Fitting a minibinder to a four helix bundle protein

The binder covers a largely helical surface of its target, a four helix bundle protein, where leucines, isoleucines and methionines lie among serines and glutamates. The binder has 69 residues and lays two helices across this surface.

Target sequence: MIGFVKKLPKNSITERLIPQMVGAGTAVGSNYCEADCAESNKDFIHKMAIANKESKESKHFLRMIVVADPSSASQARSLWKEANELNMIIMTIIKKAKITEANKATRPSKFT

Starting binder: MAKKLSSSNRAQADRILEKVEQLQKNSSKVKKKFKKGESSDREIARDLIEAFKSLLDIIREAIELLANR

Computed backbone of the complex, before any changes:
Amino acid sequence: MIGFVKKLPKNSITERLIPQMVGAGTAVGSNYCEADCAESNKDFIHKMAIANKESKESKHFLRMIVVADPSSASQARSLWKEANELNMIIMTIIKKAKITEANKATRPSKFT
Amino acid sequence: MAKKLSSSNRAQADRILEKVEQLQKNSSKVKKKFKKGESSDREIARDLIEAFKSLLDIIREAIELLANR
């Protein structure tokens, strides 16, 4: 099964995956830069949500690596676990920022 | 040249493994910072994004290595 898939997708995998990974890496870097300089809490939430979506796609890429090279399964699983743990932290930060934003709607901050 | 290709593939594989080790160290550091609660959410987010950029770079290099086999 795996050996069969390994022969078929190697070059077509690289032709499709490399542009997708460049796009994902660009989006992560782009949204990181904007989140670091975010002008508002809403902007931060938006940028982090996009970055989180792109970071979750790393699991798909890891799965495709294992399909192409089954000997990498142990390392891919380790990276997958790391990605999951980091994603949980991102989600917690996004939730905290959303709570802060909701509290602004009930507490006018600087109007007198 | 087959020997050059094989030597180049080994060197690339070694670099990938080194990057994985560094990513795991950085990930552990981010998790510790988050648990301590002494760093701002913006600072933690910065570190997380850098870790994912590194992860995607590792994945890219691994796919390039497979394409060159």

All structures and outcomes here are computed by a structure prediction model, not measured, and real binding may differ. Each variant is made from the template, the best design so far. Numbered residues belong to the binder unless marked as the target's.

In helix 1, K31 forms salt bridges with target E82 and E85. In helix 2, I49 touches target V28, Y32 and M48, K53 touches target V28 and G29, and I58 grazes target L79. Can you estimate whether K31H, I49M, K53L and I58W together improve, impair or maintain binding?

Prediction: They likely impair it. W58 reaches target L62 and L79, and L53 keeps the old contacts, but M49 retains only target Y32. H31 trades both salt bridges for a hydrogen bond to target E85, so lost charge pairing may contribute.

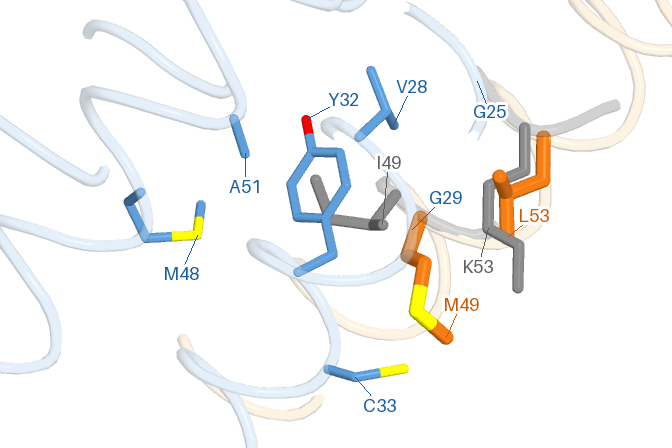
I49M and K53L near target V28, Y32 and M48, with old side chains gray, new ones orange and target residues blue. The close-ups each come from a single predicted structure, whose polar contacts are dashed; the text counts only contacts that most of the models share.

L23 in helix 1 brushes target L79. In helix 2, R42 touches target F44 and hydrogen bonds to the backbone of target A38, while F52 lies against target S55, A83, L86, N87 and I90. How would L23Y, R42H and F52Q change the interaction?

Prediction: They would be expected to strengthen it, and all three enter the template. Y23 spans target L79, E82 and L86, Q52 hydrogen bonds to target S55 and S58, and H42 keeps only target F44. Broader packing and a polar partner for the serines are both plausible reasons.

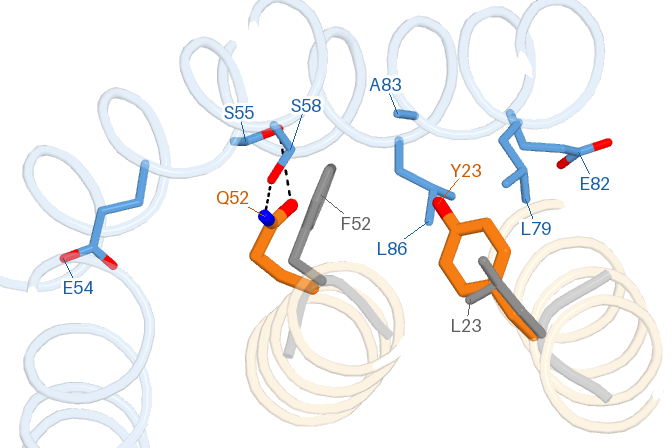
F52Q and L23Y with target S55, S58, L79, E82 and L86.

A45 in helix 2 rests against target F44 and M48. Is this binder improved by A45G?

Prediction: It appears so, and G45 is carried forward. Glycine only skims target F44, M48 and I93, while L56 shifts from target V28 to target E54. Glycine usually destabilizes helices, but removing the methyl group may let this one settle differently against the target.

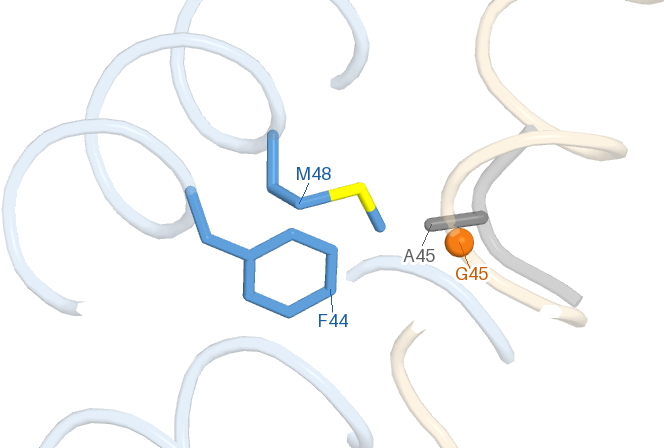
A45G beside target F44 and M48.

Q24 in helix 1 hydrogen bonds to target S78, and K31 pairs with the target's glutamates. In helix 2, L56 touches target E54 and I63 touches target I65. What do Q24T, K31I, L56Y and I63V do to affinity?

Prediction: They lower the expected affinity. Y56 and V63 gain contacts, including target M21, but T24 loses the hydrogen bond and I31 the salt bridges. The added packing apparently cannot make up for these polar links.

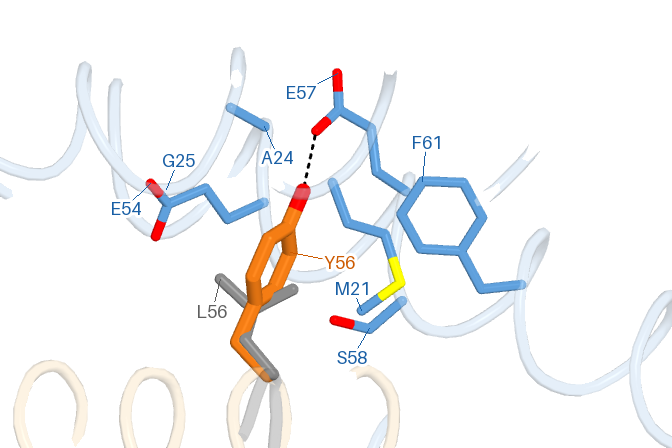
L56Y among target M21, E54, E57 and F61.

Along helix 1, Q24 hydrogen bonds to target S78 and S27 to target E82. I49 now touches target K47 and M48. Would you expect Q24D, S27E and I49V to improve, impair or maintain binding?

Prediction: They likely impair it. Both new acids sit near target E82, E27 also approaches target E85, and K31 loses its bridge to target E82. Charge repulsion is a probable cause, though the shorter V49 also loses packing.

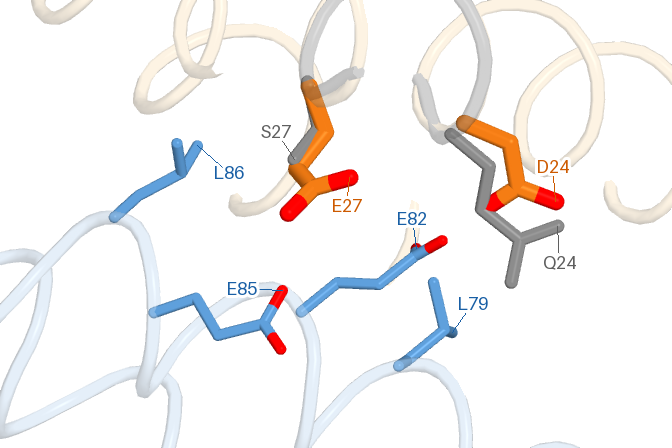
S27E and Q24D near target E82 and E85.

V20 in helix 1 touches target Q75 and L79, Y23 covers target L79, E82 and L86, and A62 in helix 2 grazes target I65. How would V20L, Y23R and A62V change the interaction?

Prediction: They would weaken it greatly in the model. R23 gains a salt bridge to target E82 but leaves both leucines, L20 keeps only target L79, and V62 meets target I65. This patch may need an aromatic ring more than another charge.

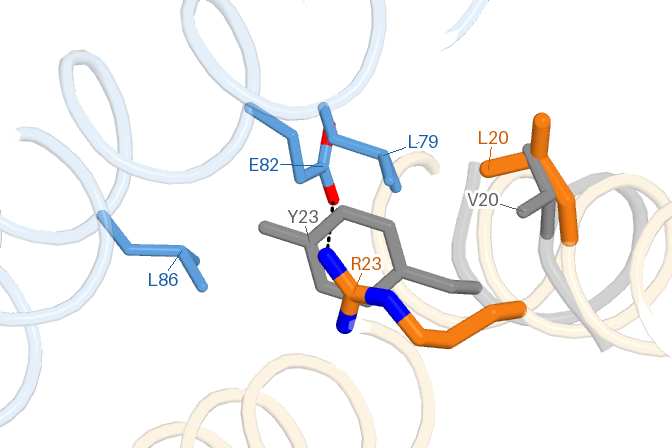
Y23R and V20L with target L79, E82 and L86.

Y23 lies across the target's leucines, and I44 in helix 2 touches target I93. Q52 now hydrogen bonds to target S58 and the backbone of target E54. Is the binder improved by Y23K, I44F and Q52I?

Prediction: It appears not; modelled binding worsens sharply. The variant cannot be placed reliably on the target, so there are no contacts to explain the loss.

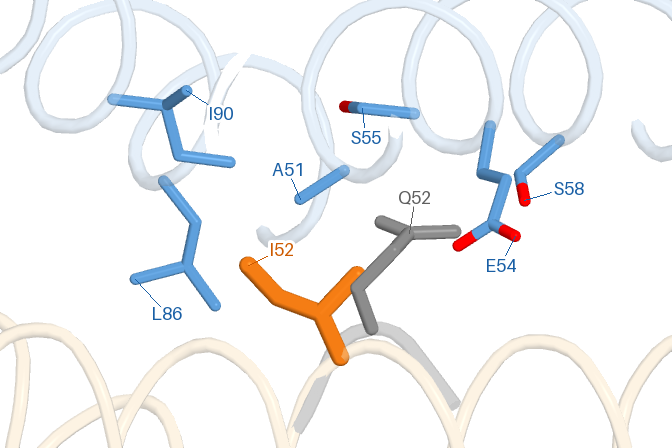
Q52I, overlaid on the template's pose, near target E54, S55 and S58.

K31 lies against target E85 and forms salt bridges with both it and target E82. What does K31L alone do to affinity?

Prediction: It lowers the computed affinity greatly. Leucine makes only glancing contact with target E85 and I89. Since nothing else is mutated, this is good evidence that the lysine's charge pairing matters.

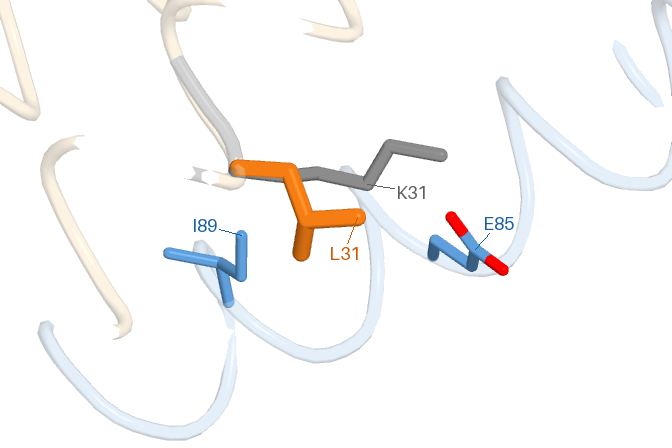
K31L beside target E85 and I89.

K36 in helix 1 has no consistent contact with the target. Can you estimate whether K36S improves, impairs or maintains binding?

Prediction: It likely maintains it, and the template keeps K36. Serine finds no steady partner either, which suggests this position contributes little to the interface.

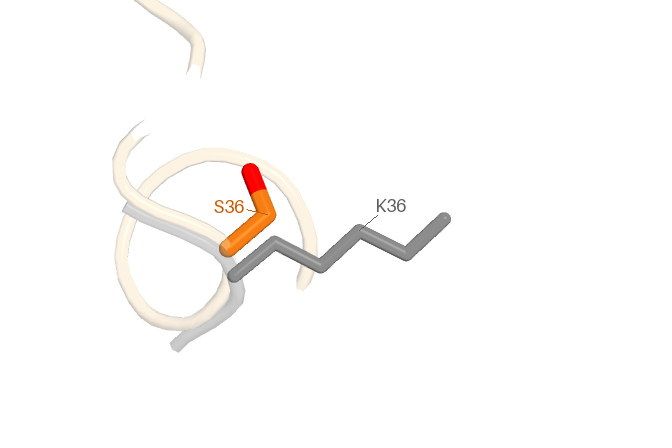
K36S, with no target residue close enough to draw.

I44, L56 and I63 touch target I93, E54 and I65, respectively. How would I44T, L56I and I63V change the interaction?

Prediction: They would be expected to weaken it. T44 and I56 keep the same partners, while V63 moves to target T14 and L17. The contacts offer no clear explanation.

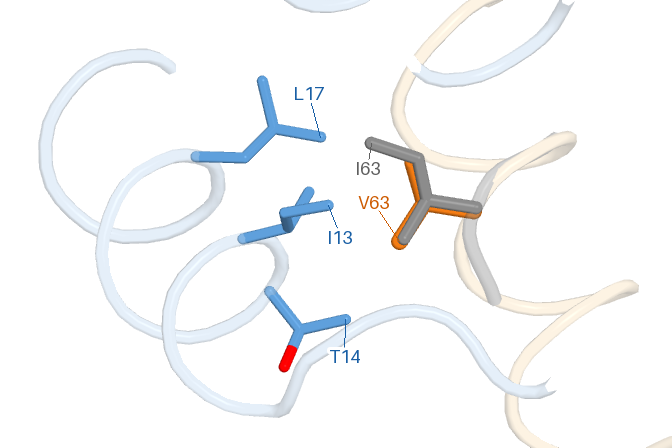
I63V near target T14 and L17.

K31 pairs with the target's glutamates. Along helix 2, G45 skims target F44 and M48, L55 touches target S58, and L56 touches target E54. Is the binder improved by K31R, G45I, L55F and L56V?

Prediction: It appears not; predicted binding is far worse. R31 preserves both salt bridges, I45 and F55 add contacts, and V56 moves to target G25. However, L48 loses target I89, I49 loses target M48, and Q52 loses its bond to the target's backbone. The added bulk may displace helix 2.

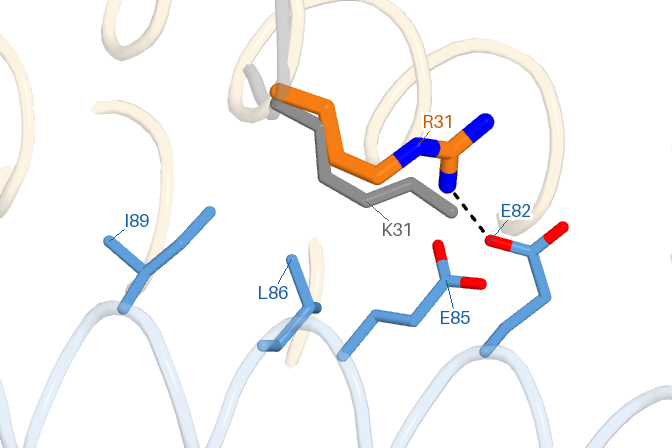
K31R with target E82, E85 and I89.

Q24 hydrogen bonds to target S78, L48 in helix 2 nestles among target L86, I89 and I90, and I49 touches target K47 and M48. What do Q24D, L48R and I49L do to affinity?

Prediction: They lower the expected affinity sharply, and the model finds no trustworthy arrangement of the complex. A charge forced into a hydrophobic patch is one suspect and an acid near target E82 another, but no contacts can confirm either.

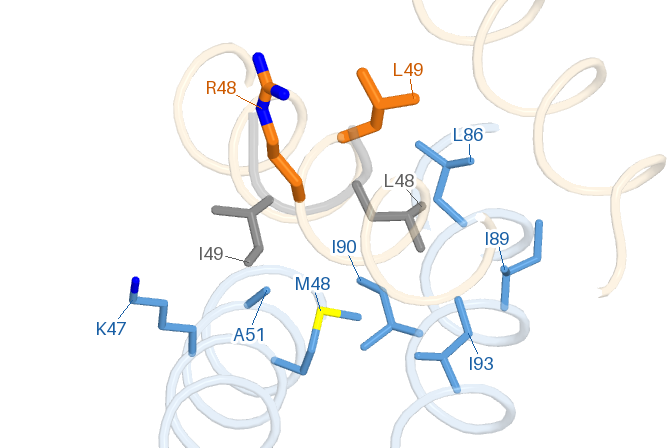
L48R and I49L, overlaid on the template's pose, near target M48, L86, I89 and I90.

A51 in helix 2 only just reaches target L86. Would you expect A51H to improve, impair or maintain binding?

Prediction: It likely impairs it. H51 sits against target L86, but Y23 and S27 both lose that residue, and S27 loses its hydrogen bond to target E82. The larger side chain seems to crowd out helix 1.

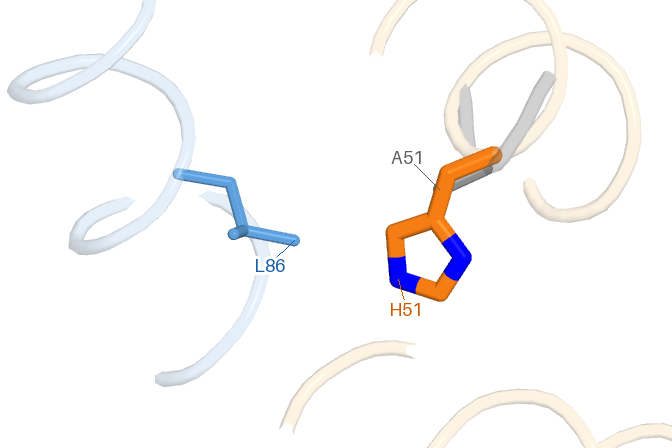
A51H beside target L86.

F34 in helix 1 rests on target I89 and T92. How would F34V change the interaction?

Prediction: It likely wouldn't change it, and F34 stays. Valine keeps target I89 and gives up target T92, suggesting that a smaller hydrophobic group is enough here.

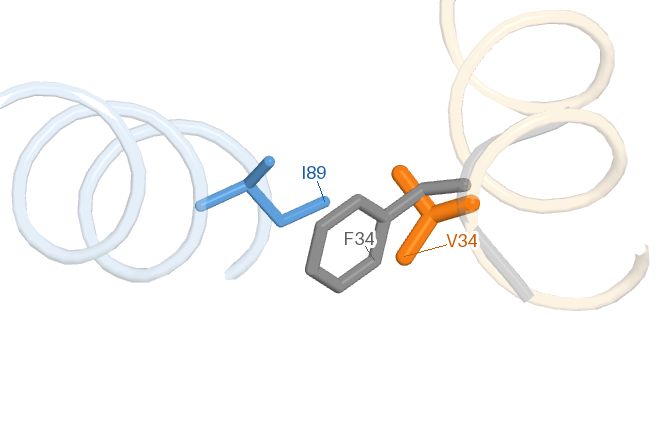
F34V beside target I89.

V20 touches target Q75 and L79, I49 touches target K47 and M48, and Q52 hydrogen bonds to target E54 and S58. I59 in helix 2 meets target S58, F61 and L62. Is the binder improved by V20H, I49Q, Q52M and I59T?

Prediction: It appears not; computed binding is much worse. H20 loses target Q75, and M52 reaches target L86 and I90 but forfeits the hydrogen bonds. Q49 and T59 keep their partners with more polar side chains. Lost bonds and poorer hydrophobic packing could both contribute.

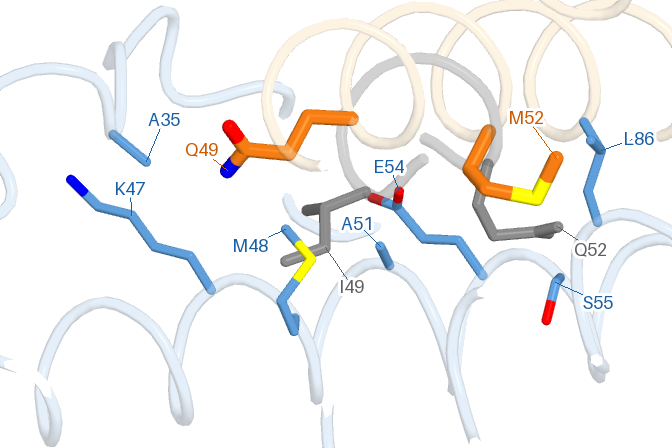
Q52M and I49Q with target K47, M48, E54, S55 and L86.

V20 lies against target Q75 and L79, and A62 grazes target I65. V30 in helix 1 and L65 in helix 2 have no steady target partners. What do V20S, V30I, A62M and L65F do to affinity?

Prediction: They raise the expected affinity, and all four join the template. S20 hydrogen bonds to target Q75, and M62 stretches across target I65, Q75 and A76, although I63 loses target I65. I30 merely brushes target L86 and F65 finds no partner. The contacts around target Q75 may explain the gain, but no mutation is tested alone.

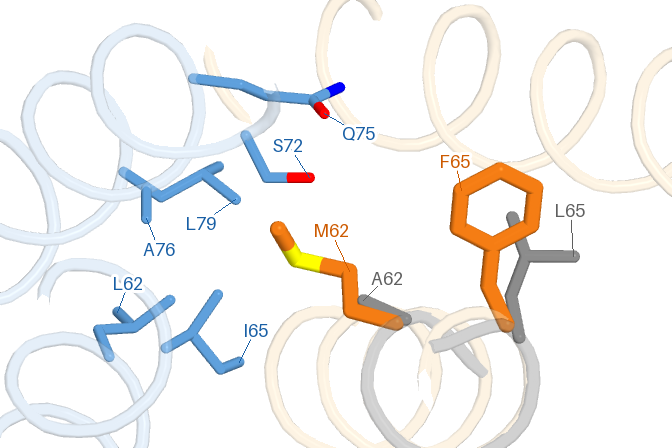
A62M and L65F, with target I65, Q75 and A76.

I16 in helix 1 skims target Q75, I49 touches target M48, and Q52 hydrogen bonds to target S58 and the backbone of target E54. Can you estimate whether I16T, I49S and Q52H improve, impair or maintain binding?

Prediction: They likely impair it severely. T16 changes little, S49 trades target M48 for target Y32, and H52 keeps the bond to target S58 but loses the backbone bond. L55 and L56 also lose contacts, so helix 2 may be seated less well.

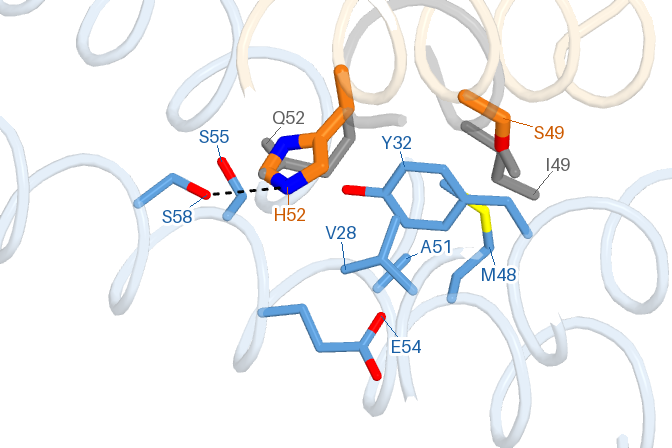
Q52H and I49S with target Y32, M48, E54 and S58.

The best design carries V20S, L23Y, V30I, R42H, A45G, F52Q, A62M and L65F. It is predicted to bind far better than the starting binder, and its interface is modelled with confidence.

Final binder: MAKKLSSSNRAQADRILEKSEQYQKNSSKIKKKFKKGESSDHEIGRDLIEAQKSLLDIIREMIEFLANR

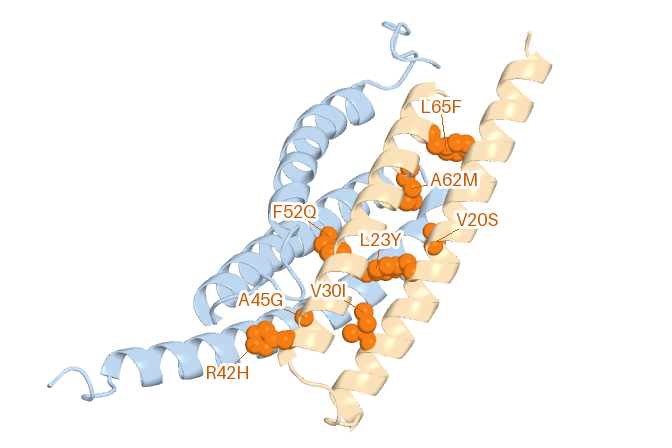
The final complex, with the target pale blue, the binder pale orange and side chains that differ from the start as orange spheres.

On helix 1, the predictions favor a lysine at 31 facing target E82 and E85, which is the clearest single lesson. They also favor tyrosine at 23 across target L79 and L86, and neutral hydrogen bonding side chains at 20, 24 and 27, though that evidence comes from combined mutations. Position 34 tolerates valine, and 36 tolerates serine.

On helix 2, they favor glycine at 45 and alanine at 51. Combined mutations point to glutamine at 52 for target S58 and the neighboring backbone, and to hydrophobic side chains around it: L48 against target L86, I89 and I90, I49 against target M48, I59 against target F61 and L62, and M62 against target I65 and A76. The predictions argue against acids near target E82, a charge at 48, and added bulk that gains one contact by displacing others.